# Editing a minibinder against an antibiotic biosynthesis monooxygenase domain

The target is an antibiotic biosynthesis monooxygenase domain-containing protein from Actinomycetes.

Target sequence: MSAVIVVATISPQPGKEDEVRAAILTAIDKVHQEPGCELYALHQSATGNEFVMIEKWETADALKVHGGAPALTELGGAIGGLLAGPLDVKTFTAVPAGDADKGAL

Starting binder sequence: SSKDFSKEELKKLYEVYKKQYKKFKEKGDPVYKYEGMLYFTFQYYKQAGIVDKELLKVLVKTAEELKKSSDEEGKEKLKEFIKEVKEEL

Structure prediction before any mutation:
């Protein structure tokens, strides 16, 4: 079974960016304790109005468990009413290349 | 497969929602926050390609139960969520 890379884009309503960021930061410690979580790393767009969570899950089953886990459901409850658009989630499998540290997550 | 849910997995998911609902209710949080927790799971699974009709039925069941204790705004939000989920059934 292969690792799954996830890119999740979170788009706060104008003026809600700080509140959304704070709620996500609260969720991160819990997500890092979930079985099979290998990366869960928050990024903010240069314009400040979007966030991207870049994730690595050991297996597809670990990702499935995460999708229904308390950390994500609590986060959805905290910020679901603060978003300007739908949560965008895309999944990928790595295509390793070159230097092992630079060419794959 | 990793895209399908066993009855045990669905039971565990439903218990997560029940526990979270109790936590929000004890805090006095608006009921529409419960729609947000269902919405994230639904969008996450749908957009990640993890879709299972029995899962969607659990989401609808949970939303129907939350409507019973919701104010009018929460009822309208949950009705729209249920409609959206049923479009995938």
């Amino acid at each position: 079974m292969s690792a799954v890379i996830v890119v999740a884009t979170i788009s706060p309503q104008p003026g809600k960016e700080d509140e959304v960021r704070a709620a996500i930061l609260t969720a991160i410690d819990k997500v890092h304790q979930e079985p099979g979580c290998e990366l869960y790393a928050l990024h903010q767009s240069a314009t400040g109005n979007e966030f991207v969570m870049i994730e690595k899950w050991e297996t597809a089953d670990a990702l499935k468990v995460h999708g229904g886990a308390p950390a994500l459901t609590e986060l959805g409850g905290a910020i679901g009413g603060l978003l300007a658009g739908p949560l965008d989630v895309k999944t990928f499998t790595a295509v390793p290349a070159g230097d092992a540290d630079k060419g794959a997550l | 497969s990793s895209k399908d849910f066993s009855k045990e997995e669905l039971k565990k998911l439903y218990e997560v929602y029940k526990k979270q609902y109790k936590k929000f209710k004890e805090k006095g949080d608006p009921v529409y926050k419960y729609e947000g927790m269902l919405y994230f799971t639904f969008q996450y699974y749908k957009q990640a390609g993890i879709v299972d009709k029995e899962l969607l039925k659990v989401l609808v069941k949970t939303a129907e139960e939350l409507k019973k204790s919701s104010d009018e705004e929460g009822k309208e939000k949950l009705k729209e969520f249920i409609k959206e989920v049923k479009e995938e059934l």

All structures and binding outcomes here are computed predictions, not experimental measurements.

## F24V/I50E

Is predicted binding tighter or looser after the binder edits F24V/I50E?

Result: Much looser. In the starting binder, F24 of the first helix rests on target G77, and the loop residue I50 lies against target K64. Valine shortens one nonpolar side chain and glutamate puts a charge in place of the other. Either could cost packing, but the variant cannot be placed reliably on the target. The starting binder remains the parent sequence, the best design so far and the base for further edits.

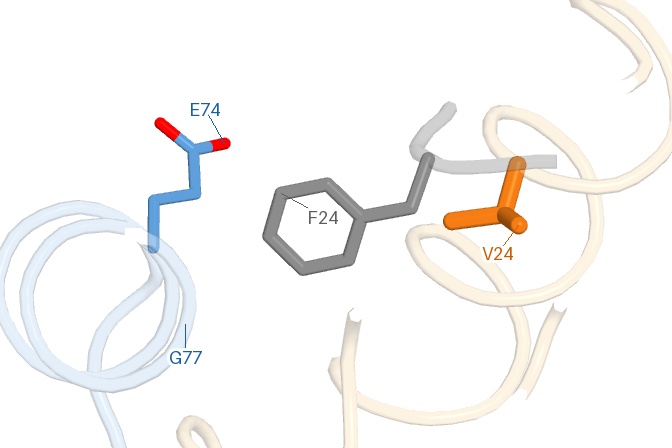
Binder edit F24V near target E74 and G77, with the old side chain gray, the new one orange and target residues blue. The close-ups each come from a single predicted structure, whose polar contacts are dashed; some don't hold up in repeat predictions, and the text doesn't count them.

## S2V/T41L

Is the binder predicted to bind the target better with S2V/T41L?

Result: Yes, better. In the binder's second helix, T41 hydrogen-bonds to the backbone of target G67, whereas L41 packs against target L72 and T73. Burying more nonpolar surface may outweigh the lost bond. In the binder's opening loop, V2 keeps serine's contact with target A60 and trades D61 for K64. Binder K3 gains backbone hydrogen bonds to target D61 and K64, while binder E9 and K23 lose their salt bridges. Neither edit can be credited alone, and both enter the parent sequence.

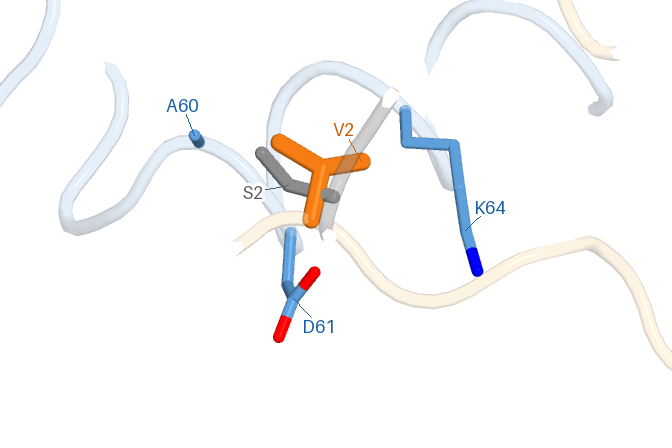
Binder edit S2V beside target A60, D61 and K64.

## F24Y/Y44Q

With F24Y/Y44Q, is predicted binding increased, decreased or unchanged?

Result: Greatly decreased. Binder Y44, in the second helix, does two jobs in the parent sequence: it hydrogen-bonds to target E55 and nestles among L63, H66, L72, L87 and V89. Glutamine can form hydrogen bonds but lacks a ring to fill that space. F24Y meanwhile adds a hydroxyl to the ring over target G77. No dependable complex emerges to show which matters more, and both edits are dropped.

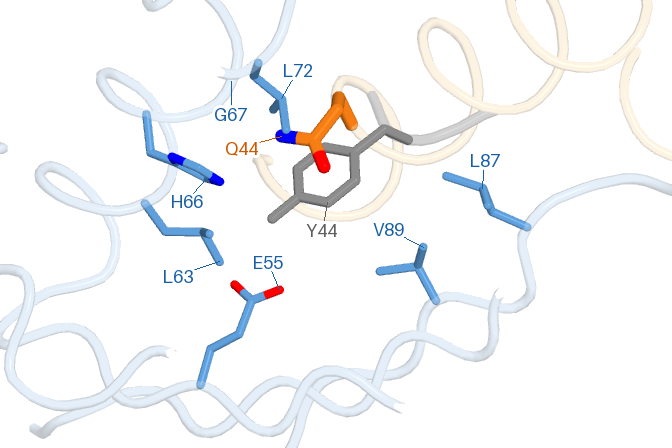
Binder edit Y44Q among target E55, H66, L72, L87 and V89.

## V16L

Should you expect V16L to leave binding intact, or change it?

Result: Expect a change for the better. Position 16, in the binder's first helix, touches target P70 and T73 with either side chain. Leucine reaches farther and suits a helix better than valine, so it may seat the same patch more comfortably. Elsewhere, binder E9 regains its salt bridge to target K64, and binder Y39 meets target P86. V16L joins the parent sequence.

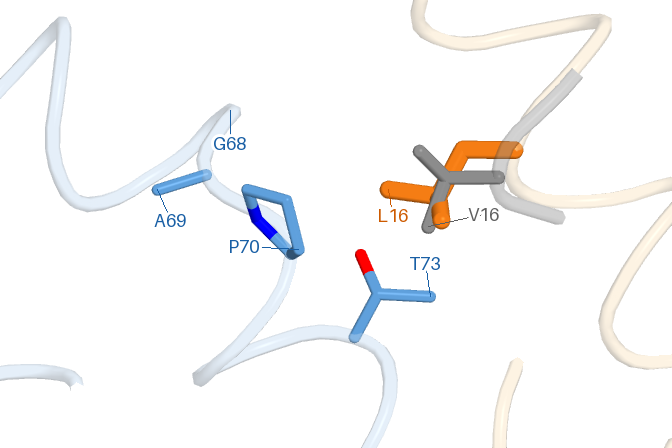
Binder edit V16L facing target P70 and T73.

## K3E/F40V

Tighter or looser predicted binding after K3E/F40V?

Result: Far looser. In the parent sequence, F40 projects from the second helix into a hydrophobic pocket formed by target L72, L75, G76, I79, G80, L83 and L87. Valine is probably too small to fill it. K3E also reverses a charge in the binder's opening loop, where it only grazes target D61 and K64. The variant has no convincing bound arrangement, and neither edit is kept.

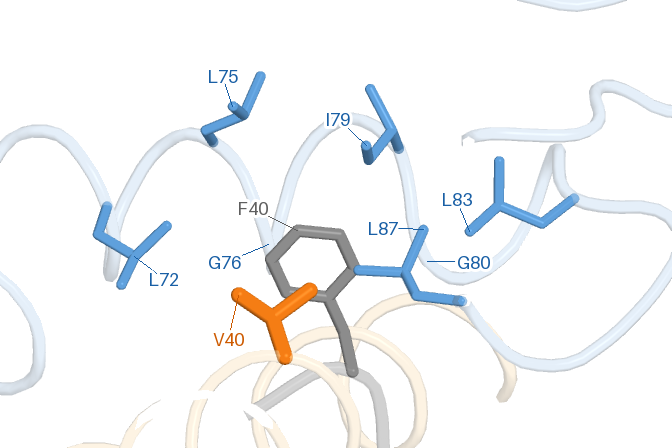
Binder edit F40V with target L72, L75, I79, L83 and L87.

## G36L/Q43Y

Does the modelled binder bind better with G36L/Q43Y?

Result: No, about the same. Both edits enlarge residues of the binder's second helix. G36 only skims the target, while L36 reaches target G81, and Y43 leans on target P86 as glutamine does. Binder Y39 loses target P86, however, and binder Y44 loses target L63, so gains and losses may cancel. The parent sequence stands.

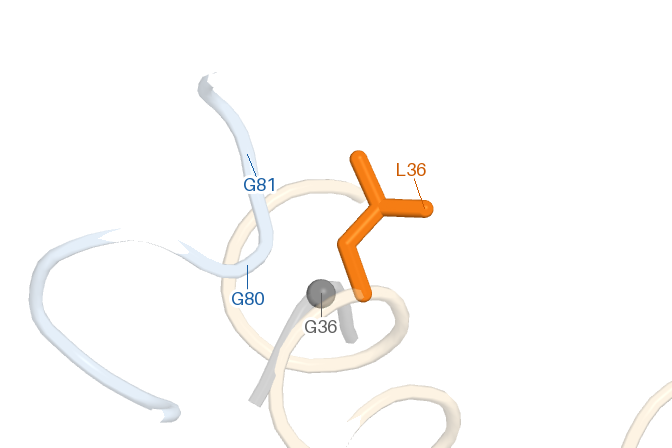
Binder edit G36L next to target G80 and G81.

## F40N/Q43E

Would you classify predicted binding with F40N/Q43E as increased, decreased or unchanged?

Result: Sharply decreased. F40N offers a small polar amide to the target's leucine-rich pocket, plausibly a poor substitute for a phenyl ring. Q43E adds a charge where the parent sequence touches target P86. The variant's position on the target is too uncertain to read new contacts, and the pair is set aside.

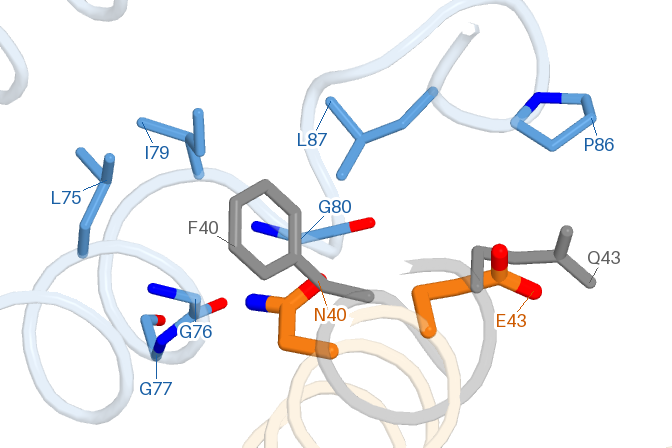
Binder edits F40N/Q43E, overlaid on the parent sequence's pose, near target L75, I79, P86 and L87.

## Q43E

Should you expect Q43E alone to leave binding intact, or change it?

Result: Expect it to stay essentially intact. Glutamate is close to glutamine in shape and still rests on target P86. Binder Q20 and Y39 lose their respective contacts with target E74 and P86 at little apparent cost. This points to F40N as the damaging edit in the previous variant. The parent sequence retains Q43.

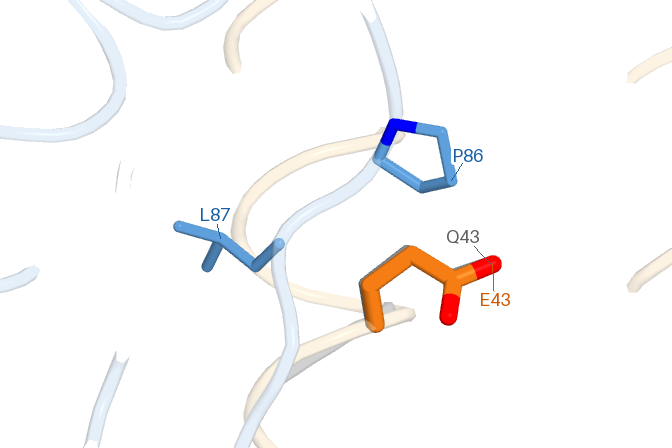
Binder edit Q43E beside target P86 and L87.

## E9W/L13Q

Is computed binding tighter or looser after E9W/L13Q?

Result: Looser. Both positions lie in the binder's first helix. W9 gives up the salt bridge to target K64 and lies against G68 instead. Q13 keeps leucine's contact with target G68 and adds a hydrogen bond to its backbone. That bond may not repay the loss of a charge pair and a nonpolar side chain. Neither edit is carried forward.

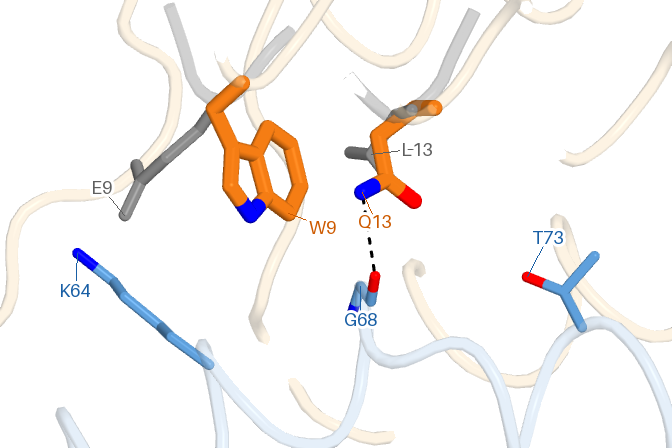
Binder edits E9W/L13Q with target K64, G68 and T73.

## L16K/L41S

Is the binder expected to bind better with L16K/L41S?

Result: No, worse. Binder K16 leaves the target's P70 and T73 patch and merely brushes G68. Binder S41 gives up target L72 and T73 for a hydrogen bond to the G67 backbone, like the one threonine makes in the starting binder. Together the edits suggest that this stretch of the target prefers nonpolar packing to polar partners. The parent sequence keeps both leucines.

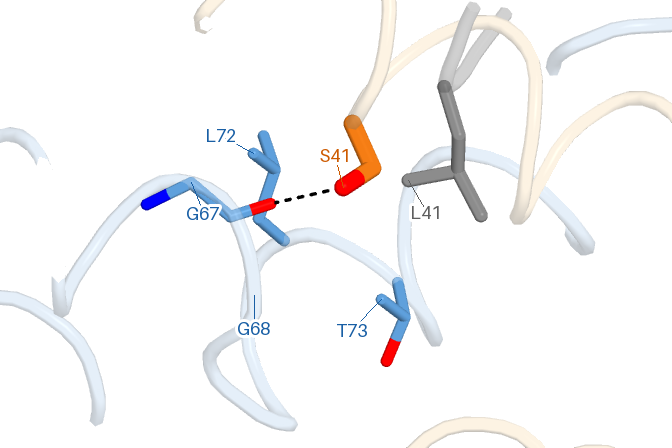
Binder edit L41S near target G67, L72 and T73.

## F40Y

Does F40Y leave predicted binding increased, decreased or unchanged?

Result: Greatly decreased. Binder Y40 still touches target G76, I79, G80, L83 and L87 but no longer L72 or L75, and binder Y39 and Q43 both lose target P86. The only chemical difference is a hydroxyl, so the pocket probably has no room or no polar partner for it. F40 stays.

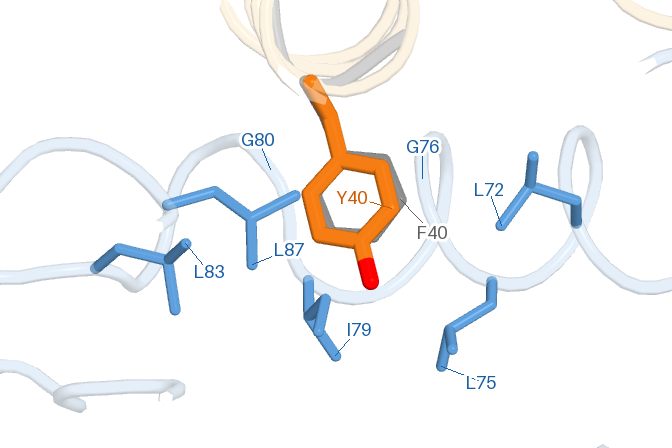
Binder edit F40Y among target L72, L75, I79, L83 and L87.

## S1W/Y44R

Would you expect S1W/Y44R to preserve binding, or change it?

Result: Expect a large change for the worse. Binder S1, at the tip of the chain, has no lasting target contact to lose. Y44R, by contrast, puts a flexible, charged side chain where a ring sits among target L72, L87 and V89. Arginine could in principle pair with target E55, yet the variant finds no reliable placement. Y44R is the likelier cause, though it is not tested alone, and both edits are discarded.

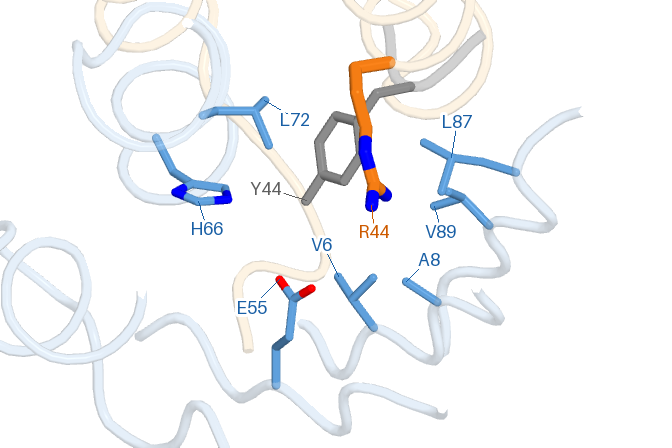
Binder edit Y44R, overlaid on the parent sequence's pose, near target E55, H66, L72, L87 and V89.

## Y17F/F24M

Tighter or looser modelled binding after Y17F/F24M?

Result: Tighter. Both residues, in the binder's first helix, keep their partners: F17 lies on target T73 and M24 on target G77. Binder Q20 gains target T73, while binder Y39 and F40 lose target P86 and L83, respectively. These contacts do not clearly explain the gain, although shedding a hydroxyl and adding a flexible methionine might let the helix settle better. Both edits pass into the parent sequence.

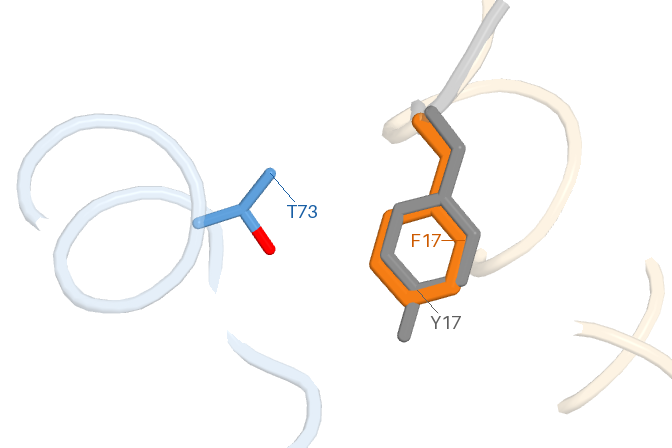
Binder edit Y17F against target T73.

## F5R/Q43E

Is the binder predicted to hold the target better with F5R/Q43E?

Result: Yes, better. In the binder's opening loop, R5 lies against target K64 just as phenylalanine does. Binder E43 rests on target P86, whereas Q43 in this parent sequence only grazes target L87. Q43E alone makes little difference in the earlier variant, which hints at a role for F5R, but the background has changed and the credit remains open. Both edits are kept.

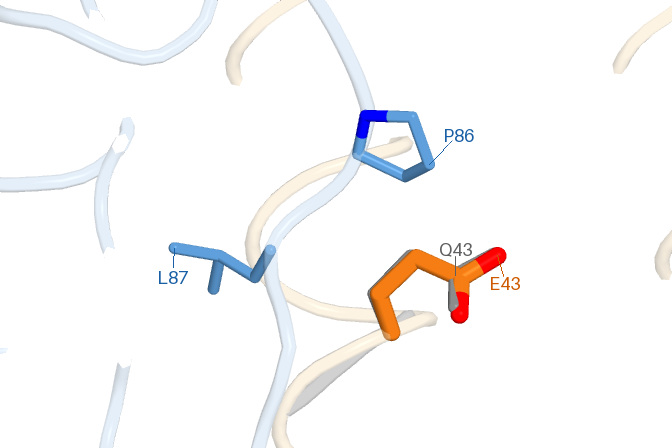
Binder edit Q43E with target P86 and L87.

## V2M/D4G

With V2M/D4G, is computed binding increased, decreased or unchanged?

Result: Roughly unchanged. Binder M2 loses valine's contact with target K64. Binder G4, however, makes a backbone hydrogen bond to that lysine, which D4 hardly touches, and binder R5 bonds to its backbone. The opening loop seems able to trade one hold for another. The parent sequence stays as it is.

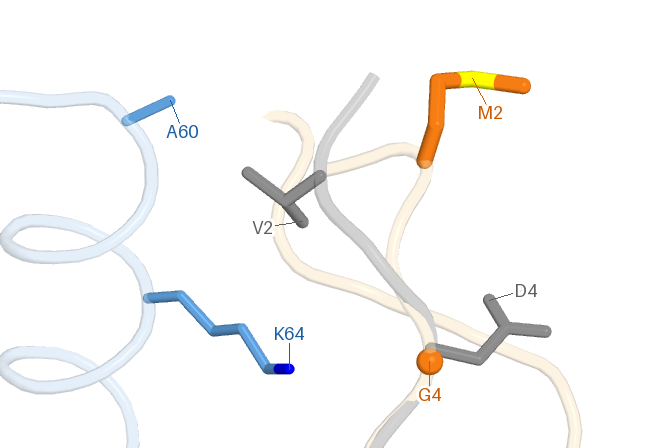
Binder edits V2M/D4G near target A60 and K64.

## K3A/L41I

Should you expect K3A/L41I to leave binding intact, or change it?

Result: Expect it to become much worse. Binder I41 keeps target T73 but loses L72, perhaps because isoleucine branches closer to the backbone than leucine. Binder A3 lacks the backbone hydrogen bond that K3 makes to target K64, and the salt bridge from binder E9 to that lysine disappears too. Either edit could be responsible, and neither is kept.

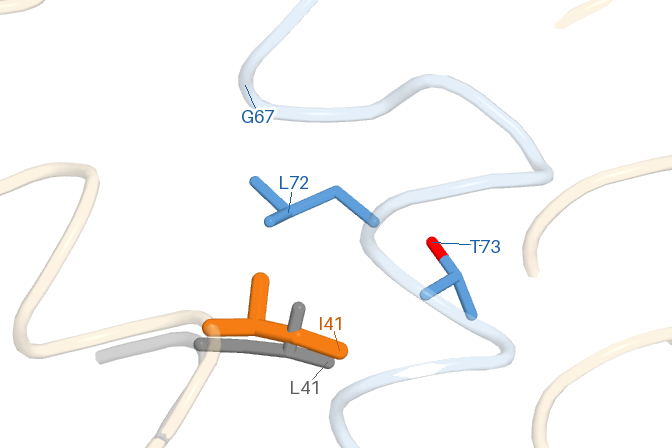
Binder edit L41I beside target G67, L72 and T73.

## S2V/F5R/V16L/Y17F/F24M/T41L/Q43E

The best design overall carries these edits and is predicted to bind far better than the starting binder.

Final sequence: SVKDRSKEELKKLYELFKKQYKKMKEKGDPVYKYEGMLYFLFEYYKQAGIVDKELLKVLVKTAEELKKSSDEEGKEKLKEFIKEVKEEL

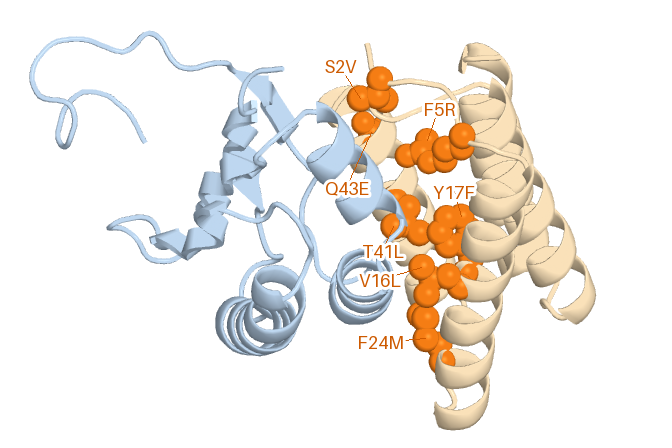
The whole final complex, with the target pale blue, the binder pale orange and side chains that differ from the start as orange spheres.

## What this target wants from a binder

The predictions favor an interface built on the binder's second helix: phenylalanine at 40 for the target's hydrophobic pocket, leucine at 41 to reach target L72 and T73, and tyrosine at 44 to combine ring packing with a hydrogen bond to target E55.

Along the binder's first helix they favor nonpolar L13, L16, F17 and M24, which cover target G68, P70, T73 and G77. Target K64 is held by a salt bridge from binder E9 and by contacts from the binder's opening loop and I50. Binder positions 2, 4, 36 and 43 appear more forgiving.

The predictions argue most directly against altering binder F40, where even an added hydroxyl is costly. On the less certain evidence of paired edits, they also disfavor removing the ring at 44, putting polar side chains at 13, 16 or 41, and treating isoleucine as a stand-in for leucine at 41.